Student: The target is a DUF5678 domain-containing protein from a Planctomycetota bacterium, possibly just one domain of it: MISAEFRANRQNFPEAELEKYRGHWVAFRADGRSIIAHAATIEDLQQRLAEQSHKPDEVVVERVLDEDSCLGAEEL

The starting binder is a nanobody, numbered sequentially along its chain: QVQLVESGGGLVQTGDSLRLSCAASGRTDSILSMGWFRQAPGKERELVAAINFIFGTTYYADFAKGRFTISRDNAKNMLYLRMSSLKPEDTAVYYCAASRYSLLSLNRRDYDYWGQGTQVTVSS

This is the structural model for those sequences.
């Protein structure tokens, strides 16, 4: 279960900070207070998490949406 | 923007096996966990099995351990649930679910996308 603390901190996480990672996968601390890793691919993120010896219960991973890659928003 | 469509349900006998399939479409690159839930009449929806895409870990409810296997085919955007040694108490609607988070939890409230469900009925 994603903790109530994570949800509160994630909801309040600065949007300007998230915007830096559009289209990337980000790993948050399990409490949601900070991003501790990011990558352009899932495979790269998995490698970085392994290199930092992060356990599955220490992070919550999310993809930062890249709305500019949505073809449906670009009417032709 | 994610659609999930289950298939493979039906009527089977006690002791039979059955494989459920879930086809995912849309913005599937945002999905980091998937799972199967079930709901029997008069009961709350409960987790059956889940898989975390980041760590590759699988989770099973106690009733499913040793009888059910969750798997996925990433290239086809398919999630499967192989159910063996089926019992009448496994009778339920089975739902495919997906989350934008890498979940370790069994909580249905952490899943963002849901299929319509497929009925599994196990006769005695």
């Amino acid at each position: 279960m994603i903790s109530a603390e994570f949800r509160a901190n994630r909801q309040n996480f600065p949007e300007a900070e998230l915007e830096k990672y559009r289209g990337h996968w980000v790993a948050f601390r399990a409490d949601g207070r900070s991003i501790i890793a990011h990558a352009a691919t899932i495979e790269d993120l998995q490698q970085r998490l392994a290199e930092q010896s992060h356990k599955p219960d220490e992070v919550v991973v999310e993809r930062v949406l890249d709305e500019d890659s949505c073809l449906g928003a670009e009417e032709l | 923007q994610v659609q999930l469509v289950e298939s493979g349900g039906g009527l089977v006998q006690t002791g039979d096996s059955l494989r459920l399939s879930c086809a995912a479409s849309g913005r599937t690159d945002s999905i980091l966990s998937m799972g199967w839930f079930r709901q029997a009449p008069g009961k709350e929806r409960e987790l059956v099995a889940a898989i975390n895409f980041i760590f590759g870990t699988t989770y099973y409810a106690d009733f499913a351990k040793g009888r059910f296997t969750i798997s996925r085919d990433n290239a086809k955007n398919m999630l499967y649930l192989r159910m063996s040694s089926l019992k009448p108490e496994d009778t339920a609607v089975y739902y495919c679910a997906a989350s934008r988070y890498s979940l370790l939890s069994l909580n249905r409230r952490d899943y963002d996308y849901w299929g319509q469900g497929t009925q599994v009925t196990v006769s005695s």

How does it sit?

Tutor: The nanobody's CDR3 lies along the target strand from Val59 to Arg63, with Ser102 pairing backbone to backbone with target Val61. Binder Tyr101 rests against target Ile2, Phe6, Val60 and Glu62. CDR2 reaches target Gln46 and Pro56, while binder Asp29 and Asp110 form salt bridges with target Arg63 and Arg7, respectively. All structures and binding effects here are computed, not measured, and may be mistaken.

Student: What do p.Asp29Arg and p.Leu103Thr do in the first round?

Tutor: Computed binding goes up, so this becomes the working design. In CDR3, Leu103 touches only target Ile2, whereas threonine also reaches Met1 and Val60 and hydrogen-bonds to the Val59 backbone. In CDR1, Arg29 gains target Trp25 and Glu75 but trades the Arg63 salt bridge for a nearby like charge. Neither mutation can be credited separately.

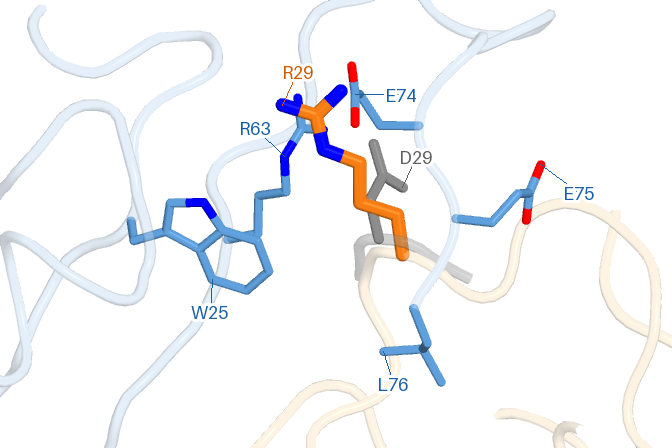
The p.Asp29Arg site near target Trp25, Arg63 and Glu75, with the old side chain gray, the new one orange and target residues blue. Dashes in these pictures mark polar contacts in a single prediction; the text follows the consensus of the predictions, so the two can differ.

Student: And p.Arg29Asp with p.Leu106Ser?

Tutor: The pair is predicted to be helpful, and both carry forward. Asp29 recovers its salt bridge to target Arg63 and adds a backbone hydrogen bond to Trp25. In CDR3, serine only grazes target Met1, which leucine leans on. Restored charge pairing plausibly helps, though the serine may contribute.

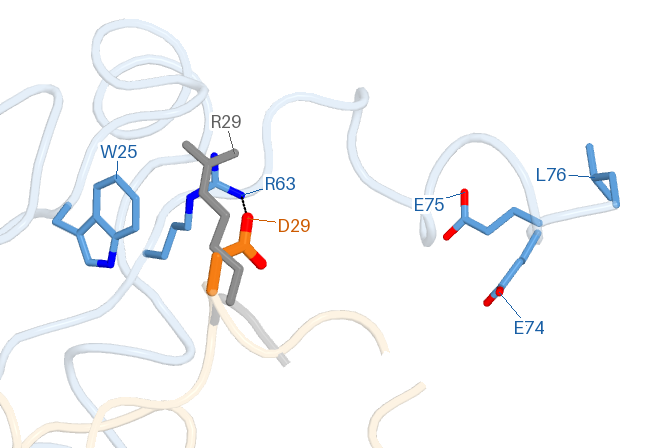
The p.Arg29Asp site beside target Trp25, Arg63 and Glu75.

Student: What about p.Tyr101Arg with p.Asp110Tyr?

Tutor: By the model, that variant is far less likely to bind, and we drop it. It has no reliable placement, so its contacts are unknown. It gives up both the ring against target Ile2, Phe6 and Val60 and the acid paired with Arg7, and either loss could matter.

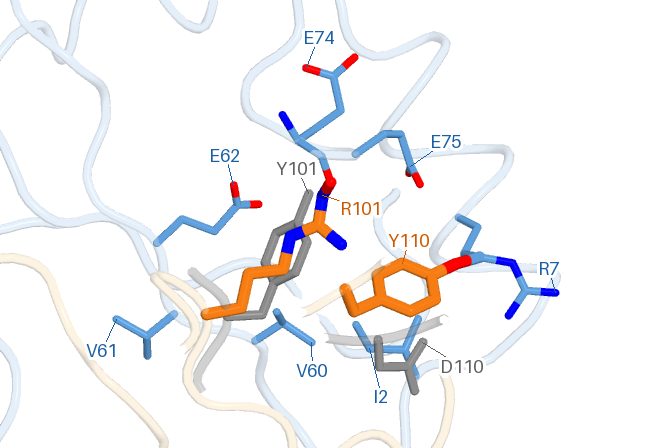
The p.Tyr101Arg and p.Asp110Tyr sites with target Ile2, Arg7, Val60 and Glu62.

Student: How do p.Ser102Gly and p.Leu104Gln fare?

Tutor: Computed binding goes down, so neither stays. Glycine retains the backbone pairing with target Val61 but loses serine's additional hydrogen bond and close fit there. Position 104 merely swaps a faint touch on target Met1 for one on Pro56, making the missing serine the likelier cause.

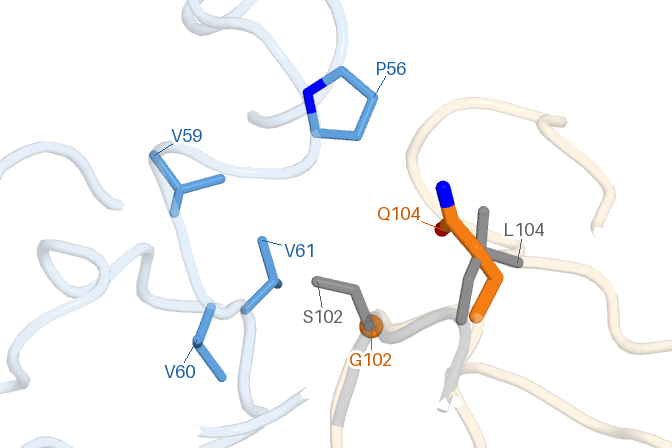
The p.Ser102Gly and p.Leu104Gln sites near target Pro56, Val59 and Val61.

Student: Suppose we combine p.Leu32Tyr and p.Ser102Pro?

Tutor: They are predicted to be very harmful and are discarded. The model cannot place this variant with confidence. Leu32, in CDR1, nestles against target Trp25, Val61 and Glu62, where tyrosine may be too large. Proline lacks both the hydroxyl and the backbone NH that serine can offer Val61.

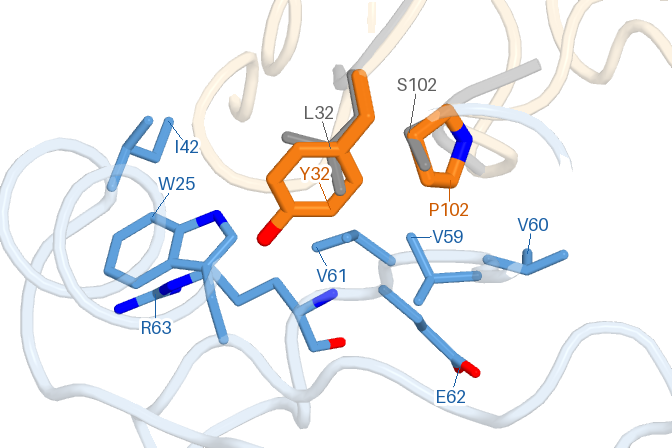
The p.Leu32Tyr and p.Ser102Pro variant laid onto the earlier design's pose, near target Trp25, Val61 and Glu62.

Student: What happens with p.Asp29Ser and p.Ser105Trp?

Tutor: Computed binding drops sharply, and the working design stands. Ser29 hydrogen-bonds to target Arg63 but loses the salt bridge and the bond to Trp25. In CDR3, Trp105 lies against target Ile2, whereas serine only brushes Met1. The lost charge, the added bulk or both could be responsible.

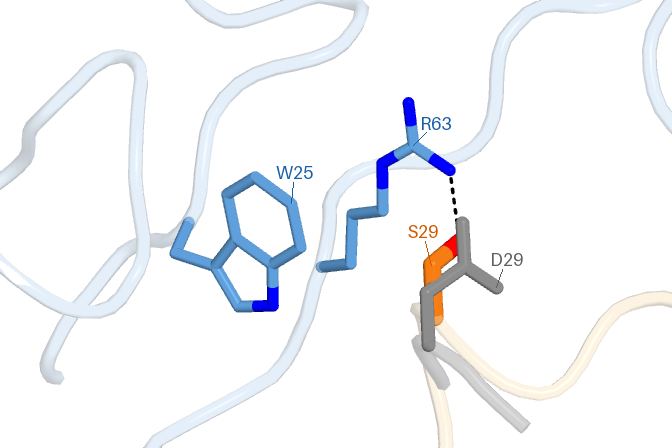
The p.Asp29Ser site with target Trp25 and Arg63.

Student: And p.Ile54Leu alone?

Tutor: It is predicted to be harmful, so isoleucine stays. Leucine keeps this CDR2 position's backbone bond to target Gln46 and its contact with Val61, adding side-chain contact with Ile42 and Gln46. Binder Thr103 gains contacts too, but binder Leu32 loses target Glu62 and binder Phe55 loses target Lys55. The different branching may shift the loops, though the contacts give no clear explanation.

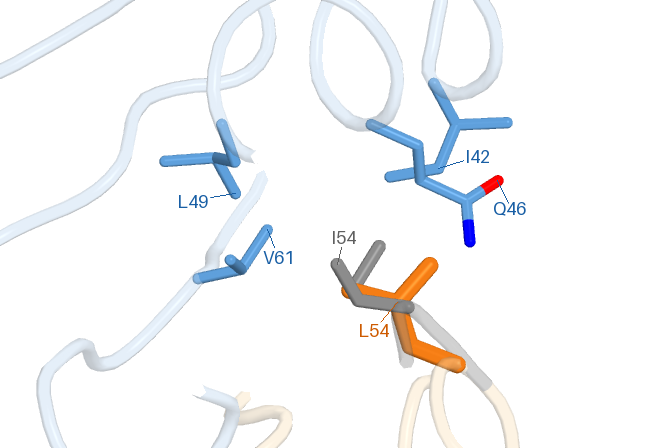
The p.Ile54Leu site among target Ile42, Gln46, Leu49 and Val61.

Student: What of p.Phe53Thr with p.Ser102Gly?

Tutor: The model makes this variant less likely to bind, and it is set aside. Position 53 loses its backbone bond to target Gln46, and neighboring Ile54 lets go of Gln46 and Val61. Gly102 again keeps only the backbone pairing. Both glycine variants decline, but each carries another mutation, so the blame remains uncertain.

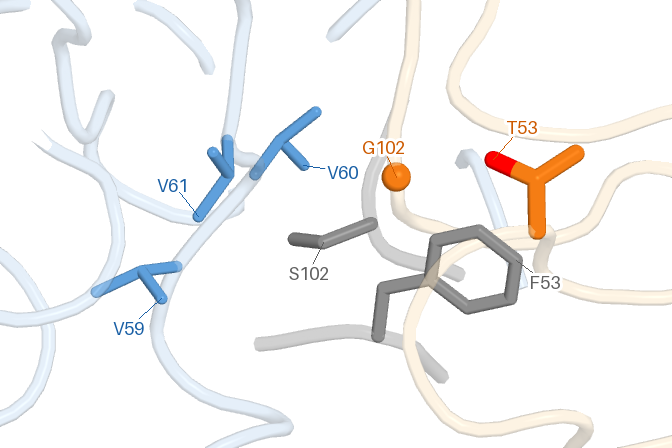
The p.Ser102Gly and p.Phe53Thr sites, with target Val59, Val60 and Val61.

Student: What does p.Tyr101Gly do?

Tutor: Computed binding falls steeply, so tyrosine is kept. No dependable complex emerges without the ring that covers target Ile2, Phe6, Val60 and Glu62. This lone mutation suggests that Tyr101 anchors the interface on a largely hydrophobic patch, and perhaps steadies CDR3 too.

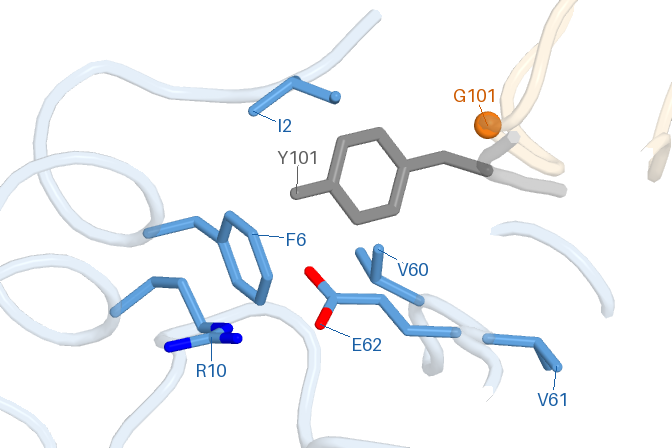
The p.Tyr101Gly site facing target Ile2, Phe6, Val60 and Glu62.

Student: How about p.Ser102Arg with p.Ser105Lys?

Tutor: This pair is predicted to be strongly harmful and is dropped. Its position on the target is unresolved. Arginine probably cannot fit where serine hugs target Val61, and lysine puts a long, charged chain where serine just skims Met1.

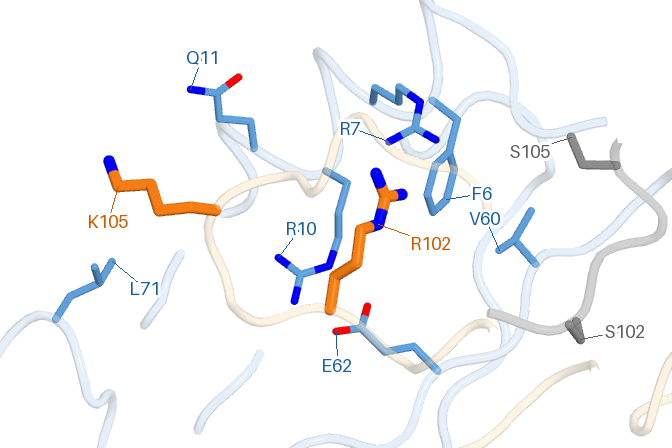
The p.Ser102Arg and p.Ser105Lys variant laid onto the earlier design's pose, near target Phe6, Arg7, Arg10, Val60 and Glu62.

Student: And p.Arg27Gln?

Tutor: It is predicted to be harmless, without a gain, so the working design keeps arginine. In CDR1, Arg27 sits near the like charge of target Arg63 but pairs with Glu67. Glutamine makes no lasting contact, and binder Asp29 loses its salt bridge. Relieved repulsion may roughly cancel the lost attractions.

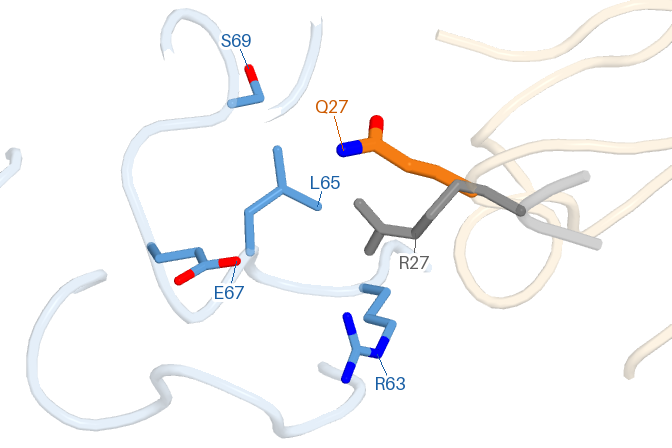
The p.Arg27Gln site near target Arg63 and Glu67.

Student: What follows from p.Thr103His?

Tutor: Computed binding goes down, and threonine remains. Histidine adds target Val60 to the existing Ile2 contact, while binder Asp29 lies less closely against target Arg63. The contacts hardly explain the decline, though a ring may suit this spot less than a small side chain.

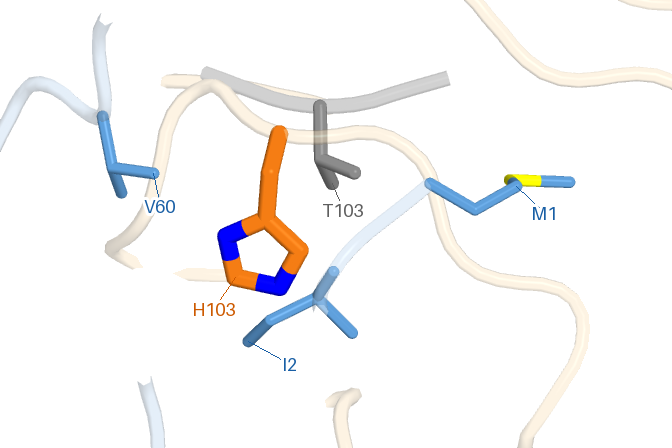
The p.Thr103His site beside target Met1, Ile2 and Val60.

Student: What if p.Ile54Leu comes with p.Thr103Ser?

Tutor: Computed binding is about level, so neither is adopted. Leu54 makes the same contacts as it does alone. Ser103 touches target Ile2 and Val60 and bonds to the Val59 backbone, while binder Leu104 gains a backbone bond with Ile2. Since the leucine alone is predicted to be harmful, serine appears to compensate.

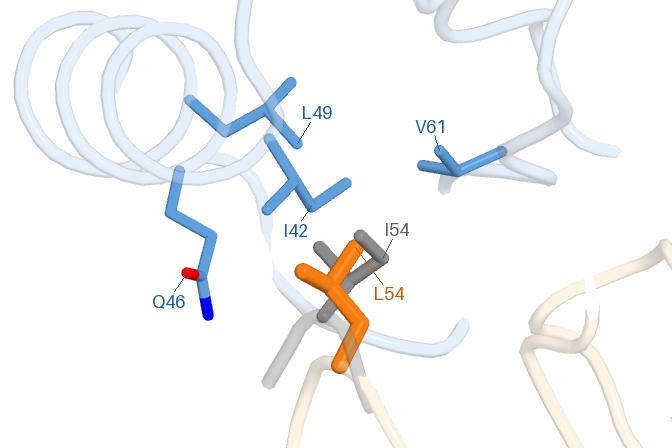
The p.Ile54Leu site with target Ile42, Gln46, Leu49 and Val61.

Student: And p.Ser102Val?

Tutor: The design becomes much less likely to bind, by the model, so serine stays. No trustworthy arrangement is found. Valine is only modestly larger, but it is branched and has no hydroxyl for the backbone of target Val61. Together with the other replacements, this suggests the site needs both small size and a hydrogen-bonding side chain.

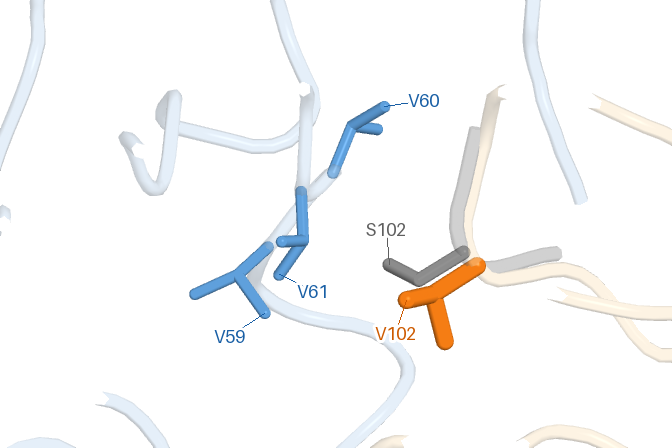
The p.Ser102Val site against target Val59, Val60 and Val61.

Student: How does p.Ser106Asp turn out?

Tutor: It is predicted to be helpful and joins the working design. Like serine, aspartate scarcely meets target Met1. Elsewhere, binder Tyr59 and Thr103 gain contact with Met1, and binder Thr57 with target Pro56. The acid may settle the loop or complement the target's positive amino terminus, but no direct contact establishes that.

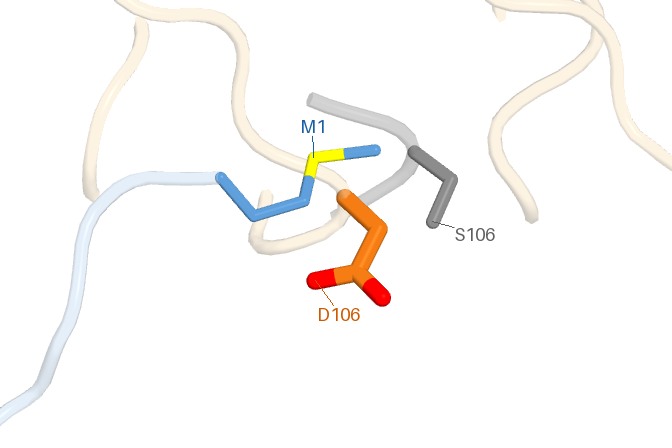
The p.Ser106Asp site near target Met1.

Student: What about p.Tyr59Thr and p.Asp110Ser?

Tutor: Computed binding goes down a long way, and both are rejected. In CDR2, Thr59 loses tyrosine's contact with target Met1. Ser110 loses the Arg7 salt bridge and only brushes Ile2 and Arg7. Binder Thr103 also loses its bond to target Val59. A new salt bridge from binder Arg100 to target Glu62 apparently cannot make up for this loosening.

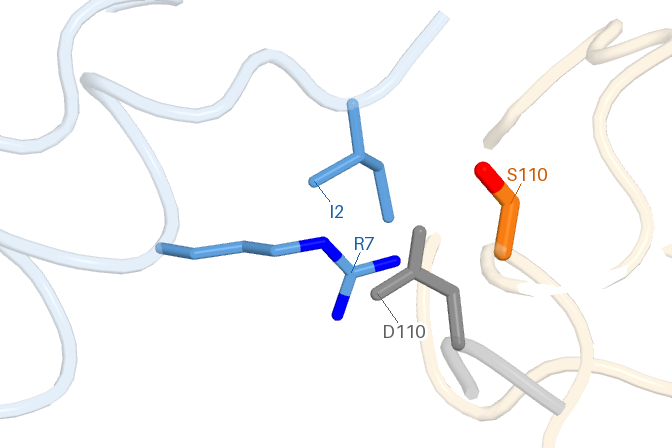
The p.Asp110Ser site with target Ile2 and Arg7.

Student: And p.Leu104Pro?

Tutor: The model finds it more likely to bind, and it carries forward. Proline keeps leucine's backbone bond with target Ile2, necessarily through its carbonyl. Binder Ser105 now touches Ile2, while Asp110 no longer does. Proline's ring may hold CDR3 in a shape that already fits.

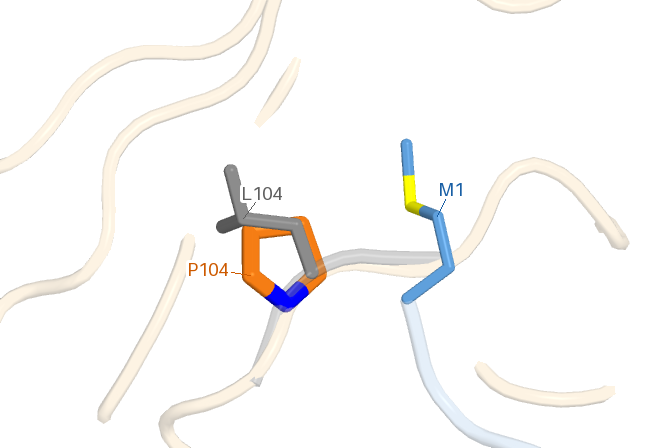
The p.Leu104Pro site beside target Met1.

Student: Which design comes out best overall?

Tutor: The one carrying p.Leu103Thr, p.Leu104Pro and p.Leu106Asp, with Asp29 restored. It has a confidently modelled interface and is predicted to bind far better than the start: QVQLVESGGGLVQTGDSLRLSCAASGRTDSILSMGWFRQAPGKERELVAAINFIFGTTYYADFAKGRFTISRDNAKNMLYLRMSSLKPEDTAVYYCAASRYSTPSDNRRDYDYWGQGTQVTVSS

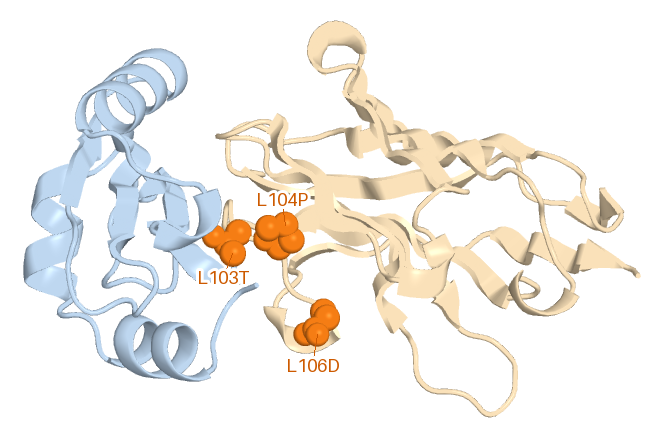
The whole final complex, with the target pale blue, the binder pale orange and side chains that differ from the start as orange spheres.

Student: So what does this target want from a binder?

Tutor: The predictions favor a CDR3 fitted closely to the target's strand and amino terminus. The clearest needs are Tyr101 over the target's Ile2, Phe6 and Val60 patch, and a small hydroxyl at 102 for target Val61. They also favor threonine or perhaps serine at 103, proline at 104 and aspartate at 106.

With less certainty, since the evidence comes mostly from paired mutations, they favor acids at 29 and 110 facing target Arg63 and Arg7, and Tyr59 against target Met1. Hydrophobic Leu32, Ile54 and Phe55 cover the strand and its surroundings, while position 27 tolerates glutamine. The model argues against stripping away Tyr101, replacing Ser102, putting histidine at 103 or introducing leucine alone at 54, and probably against bulk at 105.